# Designing a helical minibinder against ureidoglycolate lyase

The site on ureidoglycolate lyase from Bacillota posed an awkward chemical problem. It consisted mostly of loops, with prolines and aromatic rings scattered among charges and exposed backbone groups. A helical binder had to cover the nonpolar patches while compensating the polar groups for the water it displaced.

Target sequence: MRTIKLEPLTVEAFAPFGSFTDVMNPSGPHLCGEFHTFYRDGARHFSDGQLPMGFSPLVVKNHGYRVDSVEYHTHSCEGIMPINDDAVLHVTPAGGAPDTTATKAFLVPKGTIVSLYPGVYHLTPLPRHEAELHALVVLPERAYANDFALVELDEESAFEIEV

Starting binder: NQEVEPAYNQYYYIKARYGKNNDNPLFRKLKSLFRQLKRVVRKYKRAVKKGAPDEEIDALADQMDELQRQMAVVAYQIYQQMAEEAAQ

Structure prediction before any mutation:
């Protein structure tokens, strides 16, 4: 079983997998009014535009960091924002069977929204410190039923994240 | 520099991992957009160095934003294509 070290979320490292923006400490291009600053379009979230976008609470119990399956979506990005804790989020490059020798595990700070590209292998984010993680997930309606693929990892491909 | 860094990083990653498919029209389009972005970035850097009027600098920044947006759309399509291939 392979071990993967947790790493900080950086623009350079995350660019192959998606985009992200920090809601609490935003940066980048912005528009200013007298009473507000709007940091525009720091993360991009695409879909085929066929269905409404659902905003879904997700609650994940702390159950360790062993990973033996991964998922992906074909017709949209997936938005994930940890709320009460930092999250451990693993991603494996899109295309072909999942190659977990190229998997990265990122620490996603609470209040940061990430948007994963289609085909990027991932799974539910994991709590870093708390007994359970509360996160906001953004997917088209019913993606859990009509745009969901789960891939089981064999023993050589399974991994554990070292936090 | 930092405003275009995500587009540069994404392009080089896609090129390194997926660029062997020379017949892929999505990759050819991404490559063309990237070349255009590099040209506008050079123009932007020169304009800033020369102290060009704010209107000229803003226009170049808008061009860079639009090219980055177009690249992001093409990159999404490439990733969707990869997801479709994985499903087969």

All structures and outcomes here were computed, with each verdict set by a predicted interface score and none by an assay. Each mutant was made from the template, meaning the best design up to that point.

## The middle and end of helix 3

The mutant Y76M with Q80E was far inferior by the score. In the starting binder, Y76 lay against target F46, S47, S76, C77 and P118 and hydrogen-bonded to the H75 backbone, while binder Q80 bonded to target D48 and H75. The mutant could not be placed reliably. Losing the ring and putting an acid beside target D48 were both plausible causes.

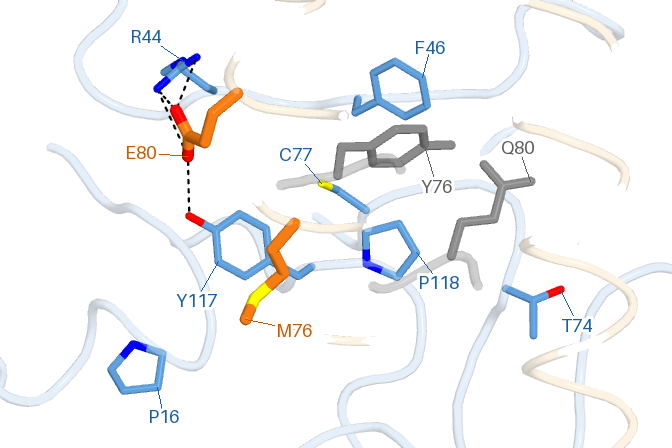
Y76M and Q80E near target F46, T74, C77 and P118, with old side chains in gray, new ones in orange and target residues in blue. Dashes in these pictures mark polar contacts in a single prediction; the text follows the consensus of the predictions, so the two can differ.

E5I, Q80R and A86Q together proved superior by the score and became the template. Binder A86 had only grazed the target, whereas Q86 reached in among target Y72, A94, G95, G96, G119 and Y121, hydrogen-bonding to Y121 and the backbones of G95 and G119. An amide suits glycine-rich loops because it can both donate to and accept from exposed peptide groups. Binder R80 gave up the bond to target D48 but engaged H75, P118 and the T74 backbone. E5I removed an acid near target E12 without adding a stable contact. Any of the three could have contributed.

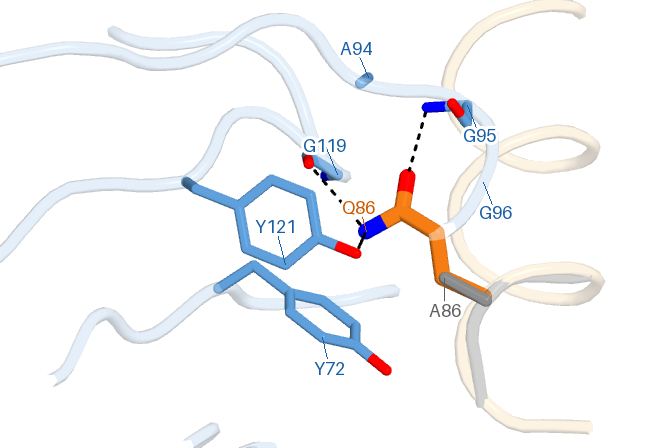
A86Q among target Y72, A94, G95, G96, G119 and Y121.

Combining N9D with R80N gave a far inferior score. The short binder N80 hardly reached target T74, H75 and P118, which arginine had contacted. Binder D9 still rested on target E12 but lost the hydrogen bond to its backbone. Lost reach and acid-to-acid repulsion may both have mattered.

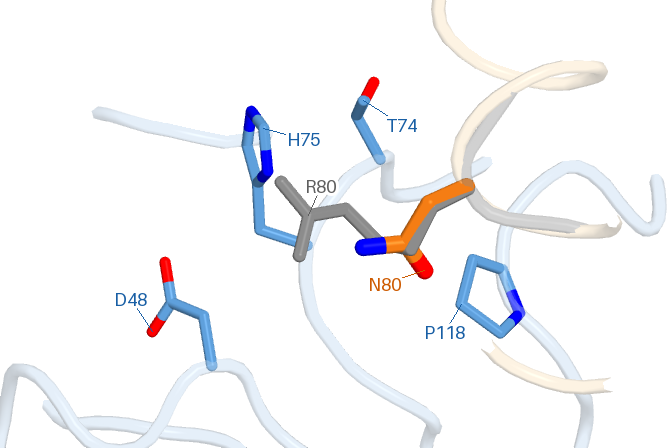
R80N beside target D48, T74, H75 and P118.

## The aromatic residues of helices 1 and 3

The score put Y13W with Y79G far below the template, and no dependable binding arrangement emerged. Binder Y13 had covered target P16 and P93. Binder Y79 had lain against target A94, Y117 and P118 while bonding to the P16 backbone. Glycine removes that whole side chain and tends to destabilize helices, making it a natural suspect, though it was not tested alone.

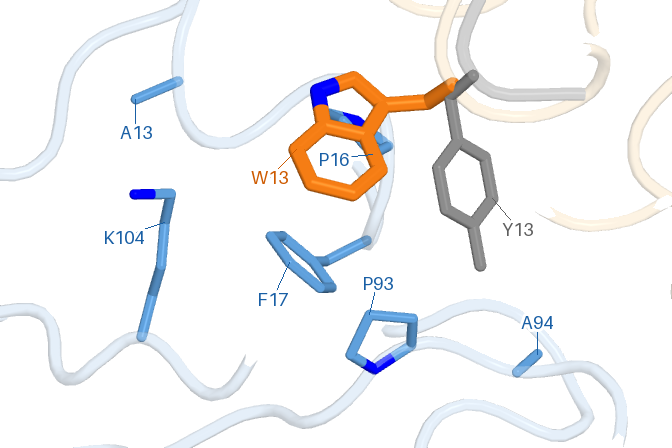
Y13W laid onto the template's pose, near target P16, F17, P93 and A94.

A mutant carrying Y13W, M82E and E84V was inferior by the score. Binder W13 kept both proline contacts but lost tyrosine's bond to the target A94 backbone. M82E gave up the packing on target A94 and G95, a surface with no positive charge to attract an acid, while binder position 84 stayed marginal. Binder R17 and Y18 gained backbone bonds to that same target loop, apparently too little to compensate, and binder Y79 and R80 slipped off target P118.

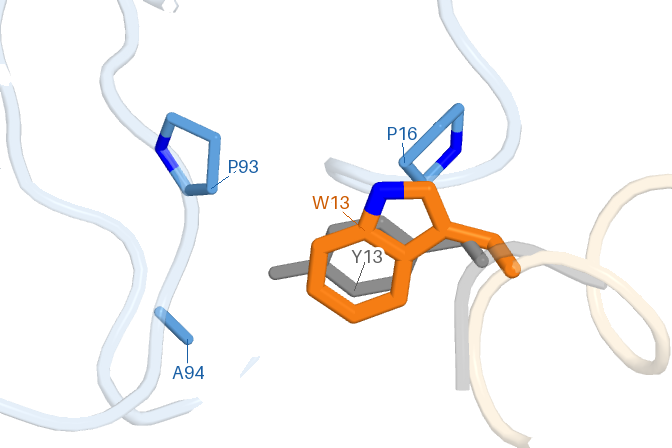
Y13W with target P16, P93 and A94.

Y13I plus Y76F also scored as inferior. Binder I13 touched target A15 and P16 but no longer reached P93 or A94. Binder F76 preserved the ring packing, yet lost the bonds to the target D48 and H75 backbones, suggesting that the hydroxyl was useful. Binder Q10, Y79 and R80 lost some packing too.

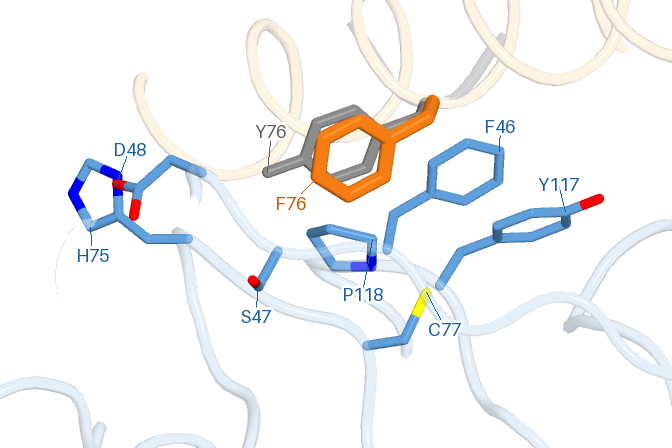
Y76F near target F46, S47, D48, H75, C77 and P118.

With Y76W and Y79F, the design was again inferior by the score. Binder W76 spread over more of the target but made neither of tyrosine's backbone bonds. Binder F79 kept its packing and lost the bond to target P16. Aromatic bulk apparently could not substitute for this pair of hydroxyls.

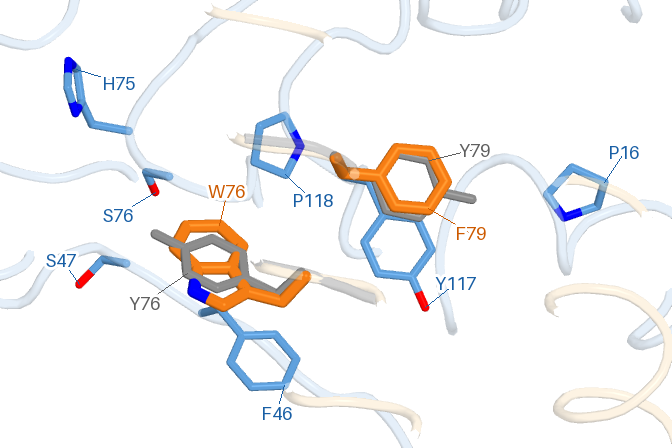
Y76W and Y79F against target P16, F46, H75, Y117 and P118.

## Around target Y72 and the neighboring loops

The replacements Q10P, E84A and Q86E made a far inferior mutant by the score, with no trustworthy placement on the target. Binder Q10 had packed and hydrogen-bonded with target Y117, and proline there could also have distorted helix 1. Q86E removed the amide's ability to donate hydrogen bonds. Binder E84 had little contact to lose.

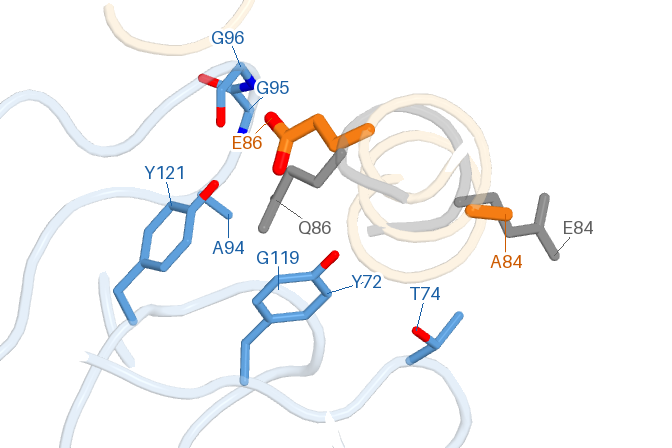
Q86E and E84A laid onto the template's pose, near target Y72, T74, G95, G119 and Y121.

R80E with A83S was likewise far inferior by the score, and its position on the target was uncertain. R80E reversed a charge near target D48, probably causing repulsion. Binder A83 had sat against target T74 and P118, where serine's hydroxyl may have lacked a partner.

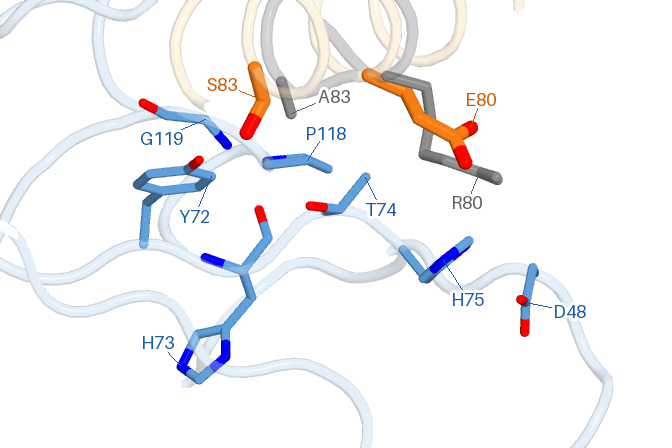
R80E and A83S superimposed on the template's pose, beside target D48, T74, H75 and P118.

Pairing R17L with A87D yielded an inferior score. Binder L17 lost arginine's contact with target P93. Binder D87 kept the backbone hydrogen bond to target Y72 and added another bond to that residue, so an extra hydrogen bond did not guarantee improvement. The lost packing or the cost of desolvating aspartate may have outweighed it.

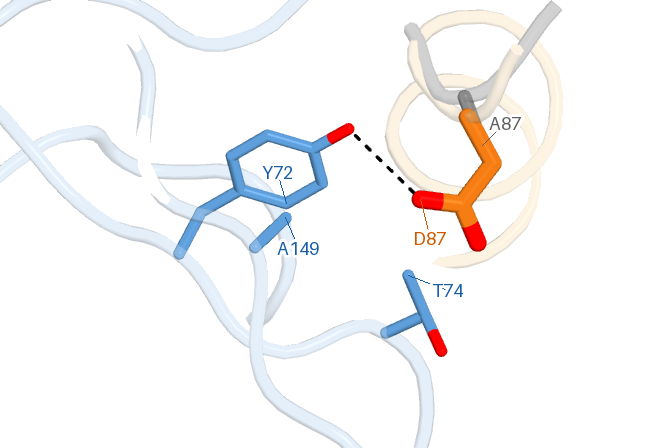
A87D near target Y72, T74 and A149.

By the score, the mutant R69M, Y79H and Q86E was far inferior, and it yielded no reliable complex. Binder R69 had only brushed target R44, so suspicion fell more on the other replacements. Histidine probably could not match the reach of binder Y79 to the target P16 backbone, and E86 again offered a carboxylate to loops that had accommodated an amide.

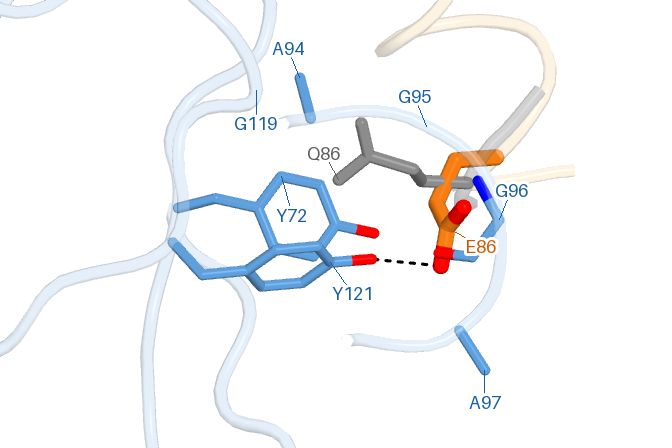
Q86E with target Y72, G95, G96, G119 and Y121.

## Target D48 and the proline patch

Y13F with R80K was superior by the score, and both replacements were carried forward. Binder K80 traded arginine's bonds to target T74 and H75 for a salt bridge with D48, while staying against P118. Binder Y76 also gained a bond to target D48 and contact with C77, although binder R69 now lay near the like charge of target R44. Binder F13 still covered target P16 and P93, and losing its bond to A94 was tolerated in this combination.

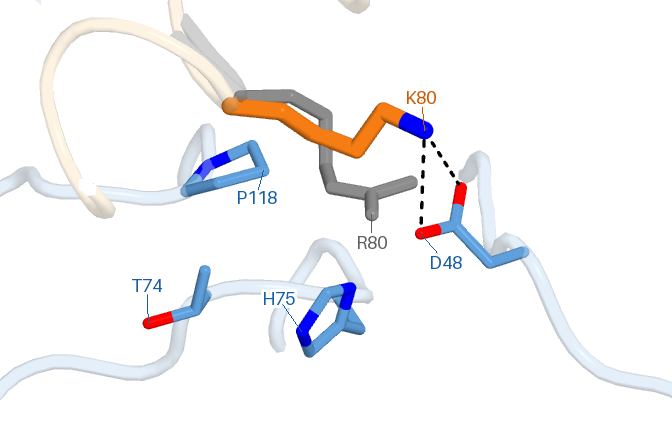
R80K beside target D48, T74, H75 and P118.

Restoring the starting residues through F13Y and K80Q left the mutant inferior to the new template by the score. Binder Y13 regained its bond to target A94, and binder Q80 bonded to target H75. However, target D48 lost both the salt bridge and its side-chain bond from binder Y76. Engaging that acid seemed worth more than the recovered bonds.

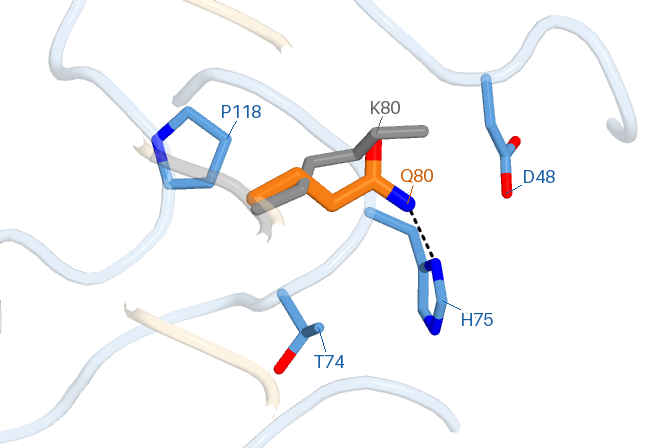
K80Q near target D48, T74, H75 and P118.

K80Q combined with Q86E scored as far inferior, with no convincing docked structure. The salt-bridging lysine was gone, as was the amide that had bonded to target G95, G119 and Y121. Since binder Q80 had allowed a defined complex in other designs, E86 was the likelier source of the disruption.

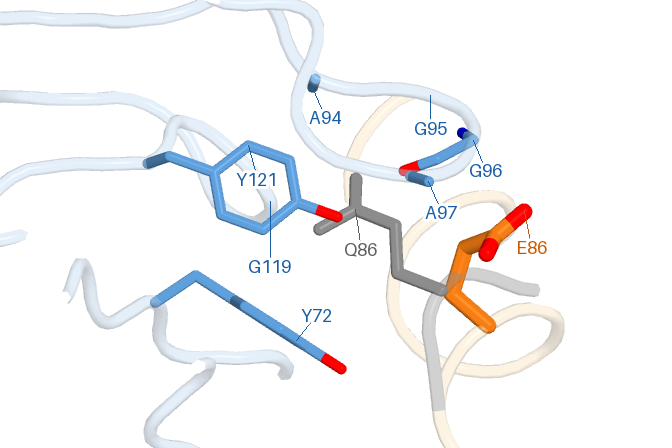
Q86E laid onto the template's pose, among target Y72, G95, G96, G119 and Y121.

## The start of helix 1

The mutant E3R with P6A was superior by the score and became the template. Binder E3 had made no lasting contact, whereas R3 lay against target D41 and hydrogen-bonded to the R40 and D41 backbones, despite the nearby positive charge of target R44. Arginine's length and hydrogen-bond donors plausibly suited this loop. P6A loosened contact with target V11 but may have made the helix more regular. Elsewhere, binder Q2 met target V11 and binder Q68 bonded to target R44, while binder A72 left target F46.

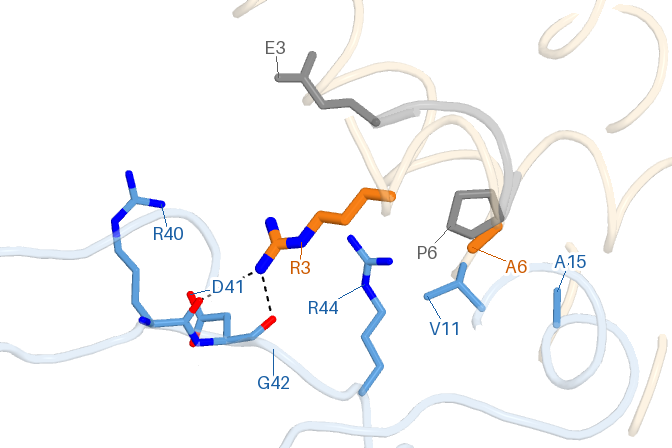
E3R and P6A, with the old binder laid onto the new pose, near target V11, A15, R40, D41 and R44.

## The whole interface

That mutant was the best overall, far superior to the start by the score and with a confidently predicted interface. It carried E3R, E5I, P6A, Y13F, Q80K and A86Q.

Final binder: NQRVIAAYNQYYFIKARYGKNNDNPLFRKLKSLFRQLKRVVRKYKRAVKKGAPDEEIDALADQMDELQRQMAVVAYQIYKQMAEEQAQ

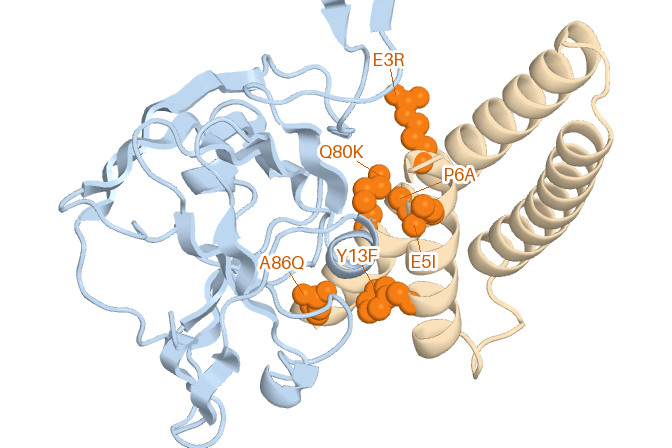
The final complex, with the target in pale blue, the binder in pale orange and side chains differing from the start as orange spheres.

Because replacements always came in groups, the preferences at single positions remained inferences. On binder helix 3, the predictions favored tyrosines at 76 and 79 for combined packing and backbone bonding, lysine at 80 facing target D48, and a neutral glutamine at 86 among the glycine-containing loops. Nonpolar M82 and small A83 filled in between them. On binder helix 1, they favored a phenyl ring at 13 over the target prolines, glutamine at 10 against target Y117, arginine at 3 reaching target D41, and uncharged residues at 5 and 9 beside target E12.

The predictions argued against acids at binder positions 9, 80, 82 and 86, a short side chain at 80, proline or glycine within the contacting stretches of helix, and the loss of either helix 3 tyrosine.